# Designing a minibinder against a Mesorhizobium tetratricopeptide repeat protein

This site on a tetratricopeptide repeat protein from an unclassified Mesorhizobium poses a problem of mixed chemistry. Its helices expose aromatic and aliphatic side chains close to charged ones, so a binder has to cover nonpolar surface without leaving buried charges unpaired. All structures and binding outcomes here are computed predictions, and none has been measured in an experiment.

Target sequence: MLGVEKEVKAHPDNATALCYGATMLAEIGEIERALSWASRAEMFAGDNIAVQYNIGCFYAKLGKTEQAIDCLERQLTASHAYLILRMPWMRRDSDLDSLRAHPHYVALVHRIEAQIAATGARMSAGHEESEATTLNMKPGK

Starting binder sequence: SSFRIKGAKIGRVKRKDGKTVKVLAVLLENVETGEYEEEEIIIRSEKELYNAVVAVLKAKRKQQ

In silico complex, binder last:
Amino acid sequence: MLGVEKEVKAHPDNATALCYGATMLAEIGEIERALSWASRAEMFAGDNIAVQYNIGCFYAKLGKTEQAIDCLERQLTASHAYLILRMPWMRRDSDLDSLRAHPHYVALVHRIEAQIAATGARMSAGHEESEATTLNMKPGK
Amino acid sequence: SSFRIKGAKIGRVKRKDGKTVKVLAVLLENVETGEYEEEEIIIRSEKELYNAVVAVLKAKRKQQ
Repeated sequence: MLGVEKEVKAHPDNATALCYGATMLAEIGEIERALSWASRAEMFAGDNIAVQYNIGCFYAKLGKTEQAIDCLERQLTASHAYLILRMPWMRRDSDLDSLRAHPHYVALVHRIEAQIAATGARMSAGHEESEATTLNMKPGK
Repeated sequence: SSFRIKGAKIGRVKRKDGKTVKVLAVLLENVETGEYEEEEIIIRSEKELYNAVVAVLKAKRKQQ
């Protein structure tokens, strides 16, 4: 019996465990069950940026492009320190390969890069006097 | 320094030799400074993956 299944039975709202289990179930071809666990993970993930990233990767691997991007957009609320670490990972993460040409994903990556360059200032509102570098576009405000 | 596990990801990364390897990437926060770092554990078997994931889940639960 999988240790992750035991954890989910004991703690059915553990979004981290649900996301790991969804990934493992998809790898063994149990796709409907994997999608059920991912949906539950989304329900309980809340503001957990790391879990939201993992759910996004799960959906991207299954070709669920819009759901993946929606989850990944939560990265914009992360701290500057988190994004500095995470962005290099996102660039090389083959789990996201299906998204790379999608206009919404390209825009998301540009916004994350702009937040990193601006030292954690929100591009549209958080620090209006902090201008991003060249080619910075104001986010949809 | 003391570290808090903030998250982990089962991932695949391409090495310099072109081979793709499975990893468990663990996100750590230094509780004194708030700085983040990442540890990548290369996973060579399904058993190693399960053991690593279970260890992370147990550790995160104990932090709460």

The 64-residue binder meets the target with three strands and a helix. Strand 1 runs past target Y20, N54 and D95, strands 2 and 3 cover target Y82, L85 and W89, and the helix lies along the target's N-terminal region. Substitutions always refer to the binder. Each mutant is made from and compared with the current lead, initially the starting design.

## The sheet and its charged edges

The mutant K9R, G11K, V56I is computed to be strongly unfavorable. In the lead, binder K9 lies against target Y53, N54, C57 and W89 and forms salt bridges with target D93 and D95, while binder G11 and V56 are peripheral. The mutant has no reliably predicted binding mode, so the damage cannot be traced to one substitution.

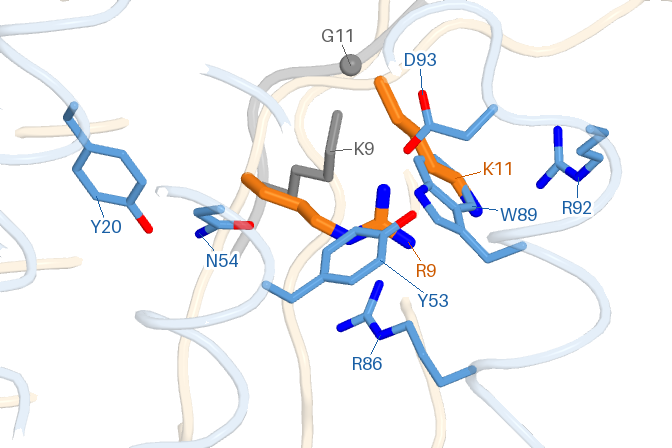
K9R and G11K laid onto the earlier pose near target Y53, N54, W89 and D93, with old side chains gray, new ones orange and target residues blue. Throughout, dashed lines are the polar contacts of just the one model drawn; the text goes by what most predictions agree on, which may be fewer bonds.

With E38I and R61E, the modelled interface improves, and this mutant becomes the current lead. Isoleucine keeps the glutamate's contacts with target L85 and W89 and plausibly suits those nonpolar neighbors better. The backbone of binder K14 also gains hydrogen bonds to target R92. R61E looks like a cost, since it gives up a salt bridge to target E7 and a hydrogen bond to target H11, leaving like charges close together.

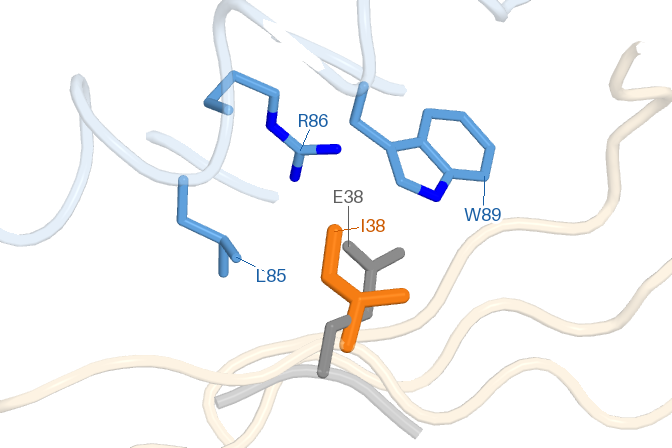
E38I beside target L85, R86 and W89.

K9R with L24M gives a much poorer predicted binder. Binder L24 only grazes target Y20, whereas K9 pairs with target D93 and D95. Arginine keeps the charge, but its broader tip may not fit the same space. No dependable placement emerges to check that idea.

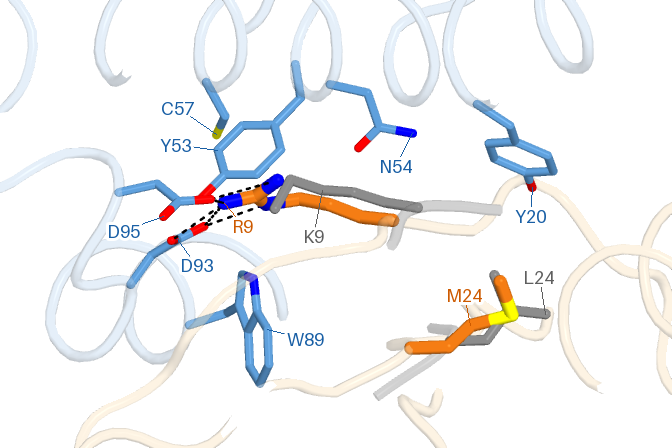
K9R and L24M with target Y20, Y53, W89, D93 and D95.

Y36H is strongly disfavored by the calculation. Binder Y36, on strand 3, rests against target A81, Y82 and L85, and with histidine there the binder cannot be placed with confidence. The smaller, more polar ring probably covers this hydrophobic patch too poorly.

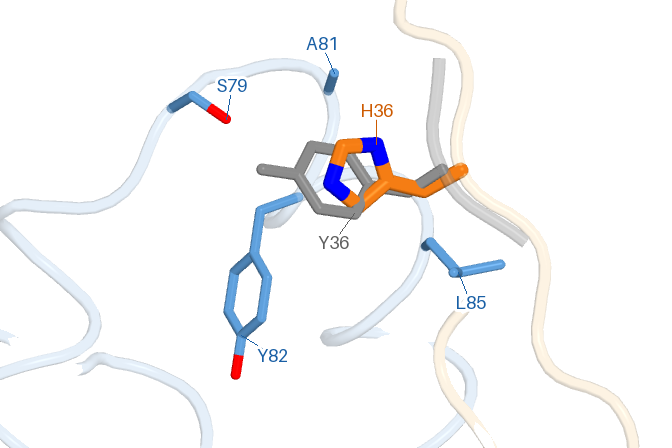
Y36H near target S79, A81, Y82 and L85.

For K9Y with E40I, predicted affinity is far lower. Tyrosine removes the charge that pairs with target D93 and D95. Isoleucine removes the carboxylate that forms a salt bridge with target R92 and a hydrogen bond with target W89. Either loss could explain why no convincing complex is predicted.

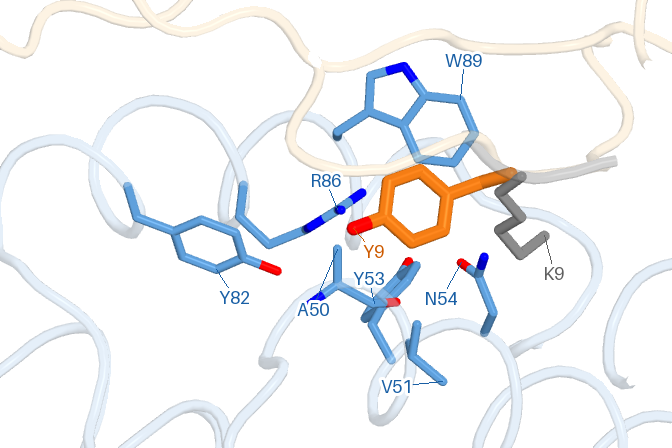
K9Y laid onto the earlier pose, among target Y53, N54, Y82, R86 and W89.

## The helix and the polar contacts around the site

The helix mutant Y50L, V53L is computed to be unfavorable. Binder position 50 shifts from target G3 to target M1 and M24, while position 53 stays on target Y20. The helix gains some contacts nearby, but binder I10 loses target Y20 and binder L49 loses target M24, suggesting that the leucines disturb their neighbors' packing.

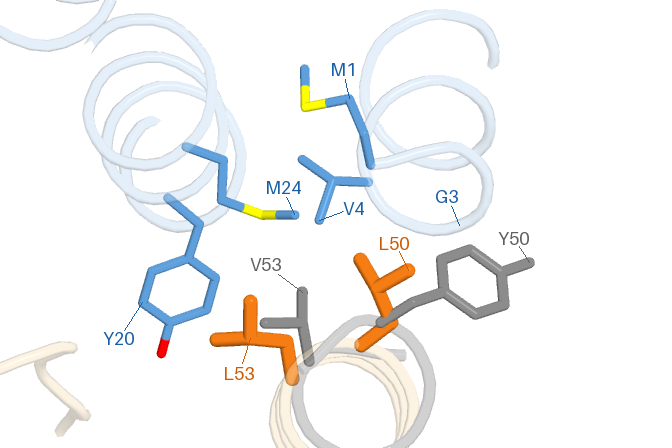
Y50L and V53L with target M1, G3, V4, Y20 and M24.

E40K makes a far poorer predicted binder. The lead's glutamate pairs with target R92 and accepts a hydrogen bond from target W89. Lysine can do neither and would bring a positive charge toward the arginine, a likely reason that the mutant finds no well-defined position.

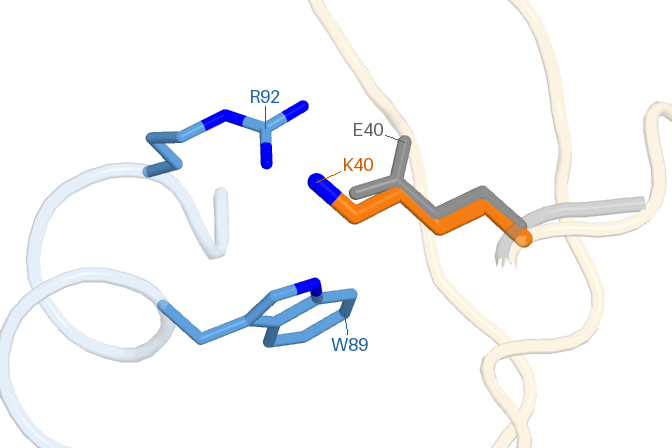
E40K laid onto the earlier pose beside target W89 and R92.

Combining K22H and K60N lowers predicted affinity sharply. In the lead, binder K22 forms a salt bridge with target E27, and binder K60 hydrogen-bonds to target T16. Both replacements are shorter and largely uncharged, so they may not sustain these links, though the resulting complex is too uncertain to tell.

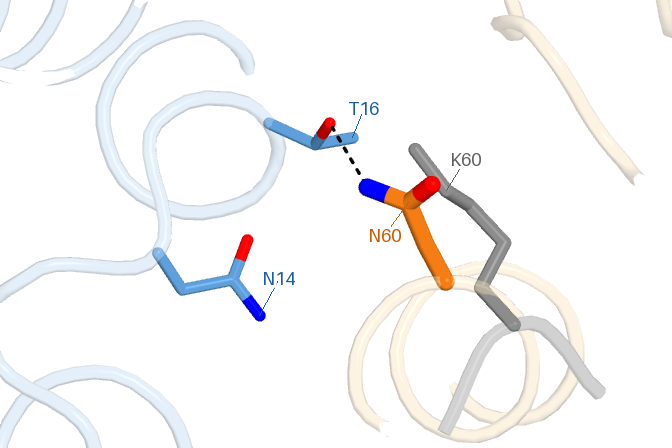
K60N near target N14 and T16.

K9R with L57I is heavily disfavored. Binder L57 normally sits against target E7, A17 and Y20, and the mutant cannot be reliably positioned. Arginine at position 9 has now fared badly with different partners, which points to a need for lysine's shape, although K9R is not tested alone.

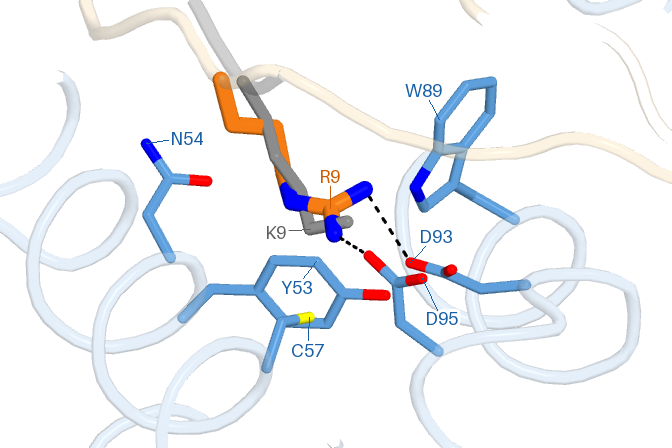
K9R among target Y53, N54, C57, W89, D93 and D95.

## Strand 1 and the rim of the sheet

T20I with E37K yields a better predicted binder, which becomes the current lead. Binder T20 hardly reaches target S94, whereas the larger isoleucine settles against it. Binder position 37 stays at the fringe of target L85 with either charge. The added packing is the visible change, but a contribution from the charge reversal cannot be excluded.

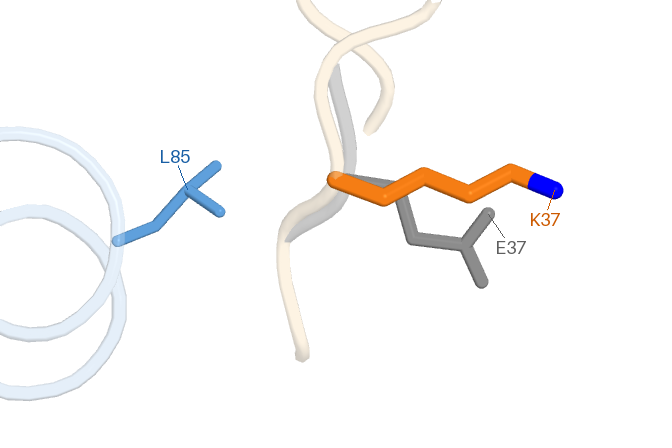
E37K beside target L85.

A8G is favored by the calculation and is carried forward. The binder backbone here keeps its hydrogen bond to target N54 and regains the one to target Y20 seen in the starting design. Binder L24 also comes to rest on that tyrosine. Removing the methyl group probably lets strand 1 lie closer to the target.

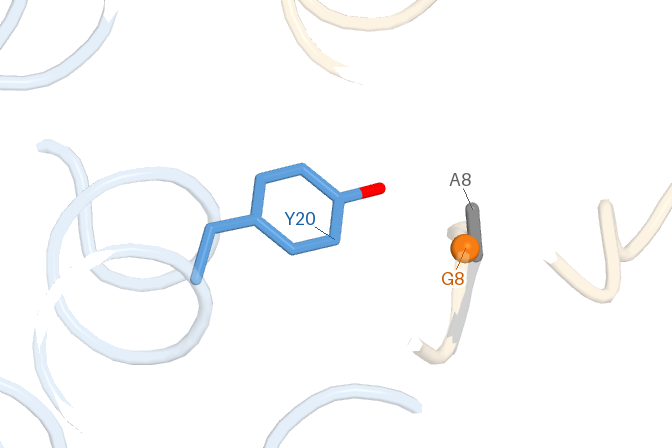
A8G next to target Y20.

With G7E, G11A and E61R, predicted affinity is higher, and all three enter the current lead. Where glycine made little contact, binder E7 hydrogen-bonds to target T16 and lies against target A50 and V51. E61R replaces the like-charge approach to target E7 with the original salt bridge and restores the hydrogen bond to target H11. Binder position 11 stays marginal, while binder R12 switches its salt bridge from target D95 to target E27. The credit cannot be divided among these changes.

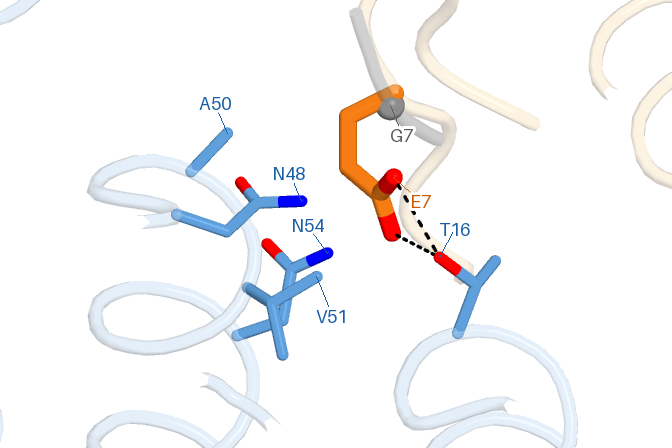
G7E with target T16, N48, A50, V51 and N54.

## Packing around the target's aromatic residues

Under L27A, L49F and V54F, the modelled interface deteriorates greatly. Alanine gives up the leucine's contact with target Y82, while the phenylalanines only reach the same partners as before, target M24 and G3. Strand 1 also shifts, with binder I10 leaving target T23. The extra bulk on the helix seems to offer no compensation.

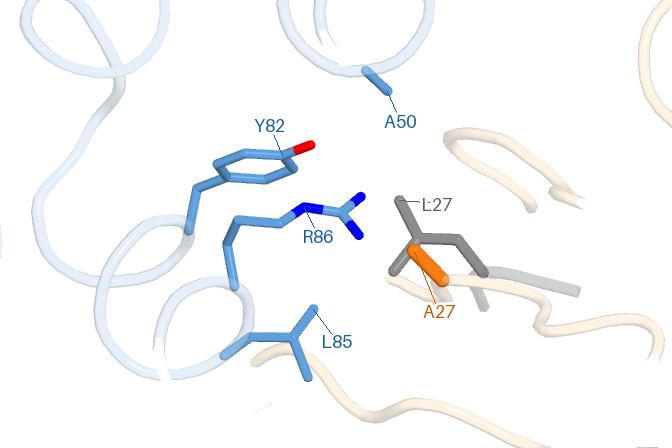
L27A near target A50, Y82, L85 and R86.

A11Y with A25S is computed to be highly unfavorable. The tyrosine makes new hydrogen bonds to target W89 and D93, but serine largely loses the alanine's hold on target W89. Binder K9 also leaves target Y53, and binder I10 leaves target T23 and M24. The large ring may gain its contacts by displacing strand 1.

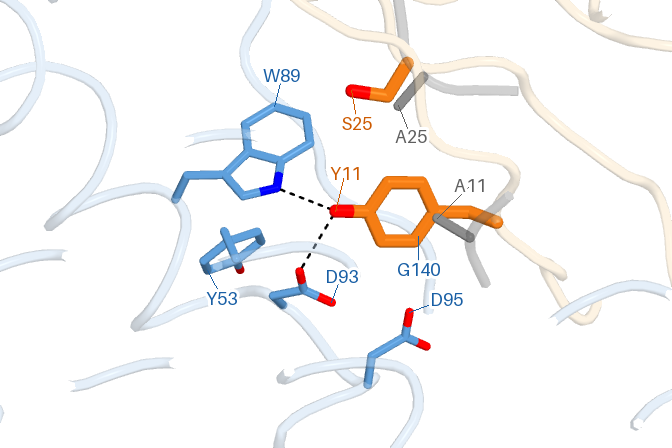
A11Y and A25S with target Y53, W89, D93 and D95.

G8N with K60N is a much poorer predicted binder. Position 8 loses its backbone hydrogen bonds to target Y20 and N54, and position 60 loses its bond to target T16. Binder E7 swings away toward target Y82 and R86. Together with the preference for glycine over alanine, this suggests little room for a side chain at position 8.

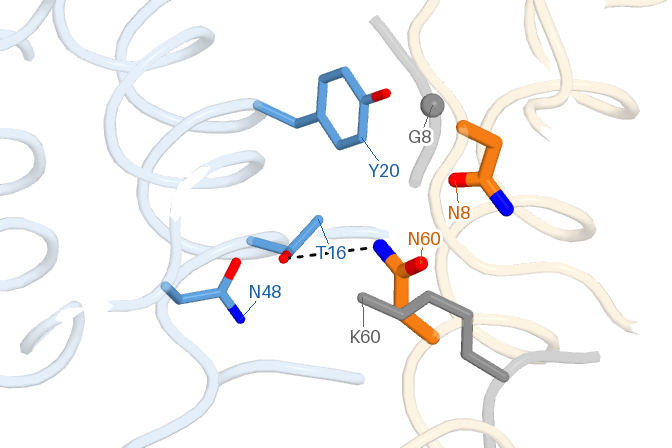
G8N and K60N near target T16, Y20 and N48.

For E7D with V53E, predicted affinity is much lower. Aspartate still hydrogen-bonds to target T16 and adds a bond to target N54. Glutamate at position 53 bonds to target Y20 but gives up the valine's contact with target M24. Binder G8 loses its bond to target N54, and binder I10 comes off target T23 and M24. A charge in this nonpolar cluster may cost more than the new hydrogen bonds return.

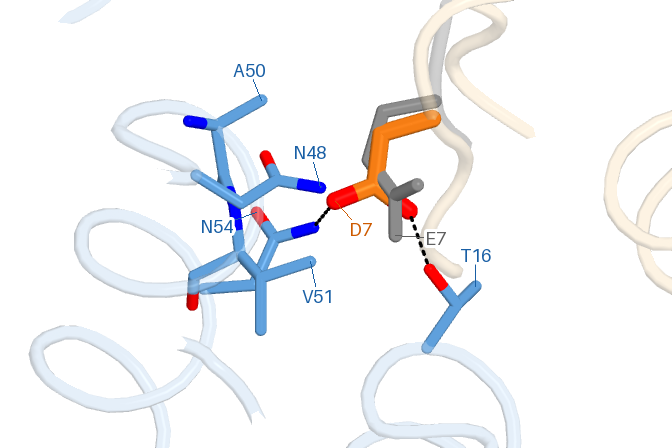
E7D with target T16, N48, A50, V51 and N54.

The calculation strongly disfavors K9S, K37M and L57R together. The binder adopts a different orientation, with serine bonding to target R86 in place of the lysine's salt bridges, and methionine brushing target M123, S124 and H127. Arginine finds no stable partner, whereas binder L57 lay against target E7, T16, A17 and Y20. Losing anchors on both strand and helix probably explains the move.

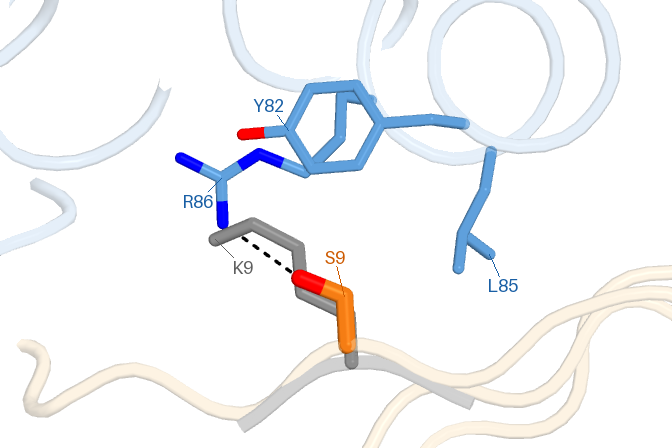
K9S, with the old binder laid onto the new pose, near target Y82, L85 and R86.

A25G with K60Q leaves predicted affinity about unchanged, and the current lead is kept. Glycine mostly loses contact with target W89, and glutamine drops the hydrogen bond to target T16, while binder V13 gains contact with target R92. Neither lost interaction appears essential, which suggests that their loss alone does not explain the earlier A25S and K60N mutants.

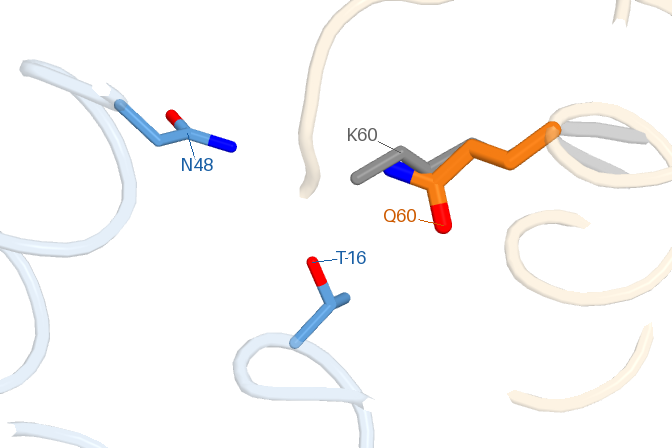
K60Q beside target T16 and N48.

With A25F and K37E, the modelled interface deteriorates severely. Phenylalanine contacts target W89 as alanine did, and position 37 remains peripheral. Binder K14, however, loses its backbone pairing with target R92, binder I10 leaves target M24, and binder R12 returns from target E27 to D95. The ring may wedge the sheet away, although K37E also undoes part of an earlier gain.

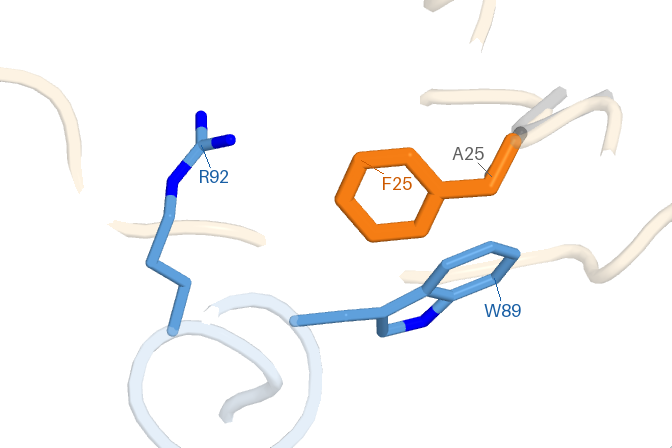
A25F next to target W89 and R92.

## The whole interface

The best design is the lead produced by G7E, G11A and E61R, a far better predicted binder than the start. It carries G7E, A8G, G11A, T20I, E37K and E38I, with position 61 back at its original arginine.

Final binder sequence: SSFRIKEGKIARVKRKDGKIVKVLAVLLENVETGEYKIEEIIIRSEKELYNAVVAVLKAKRKQQ

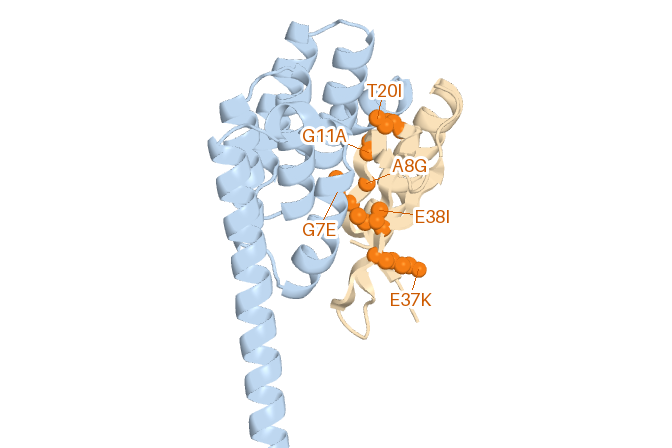
The whole final complex, with the target pale blue, the binder pale orange and side chains that differ from the start as orange spheres.

The predictions favor a closely seated strand 1. Glycine at binder position 8 accompanies backbone bonds to target Y20 and N54, lysine at 9 reaches target D93 and D95, and isoleucine at 10 covers target Y20, T23 and M24. Glutamate at 7 and a small residue at 11 fit this arrangement.

On strand 3, the calculation favors tyrosine at 36 against target A81, Y82 and L85, and glutamate at 40 opposite target R92. These choices and glycine at 8 are supported by single substitutions. Less directly, it favors isoleucine at 20 and 38, lysine at 22, alanine or glycine at 25, and leucine at 27. On the helix, it favors valine at 53 and leucine at 57 around target Y20, with arginine at 61 facing target E7.

The predictions argue against replacing binder K9, even with arginine, reversing the charge at 40, adding bulk at 8, 11 or 25, or placing charges at 53 or 57. New local contacts tend not to help when they come at the expense of strand 1's existing packing.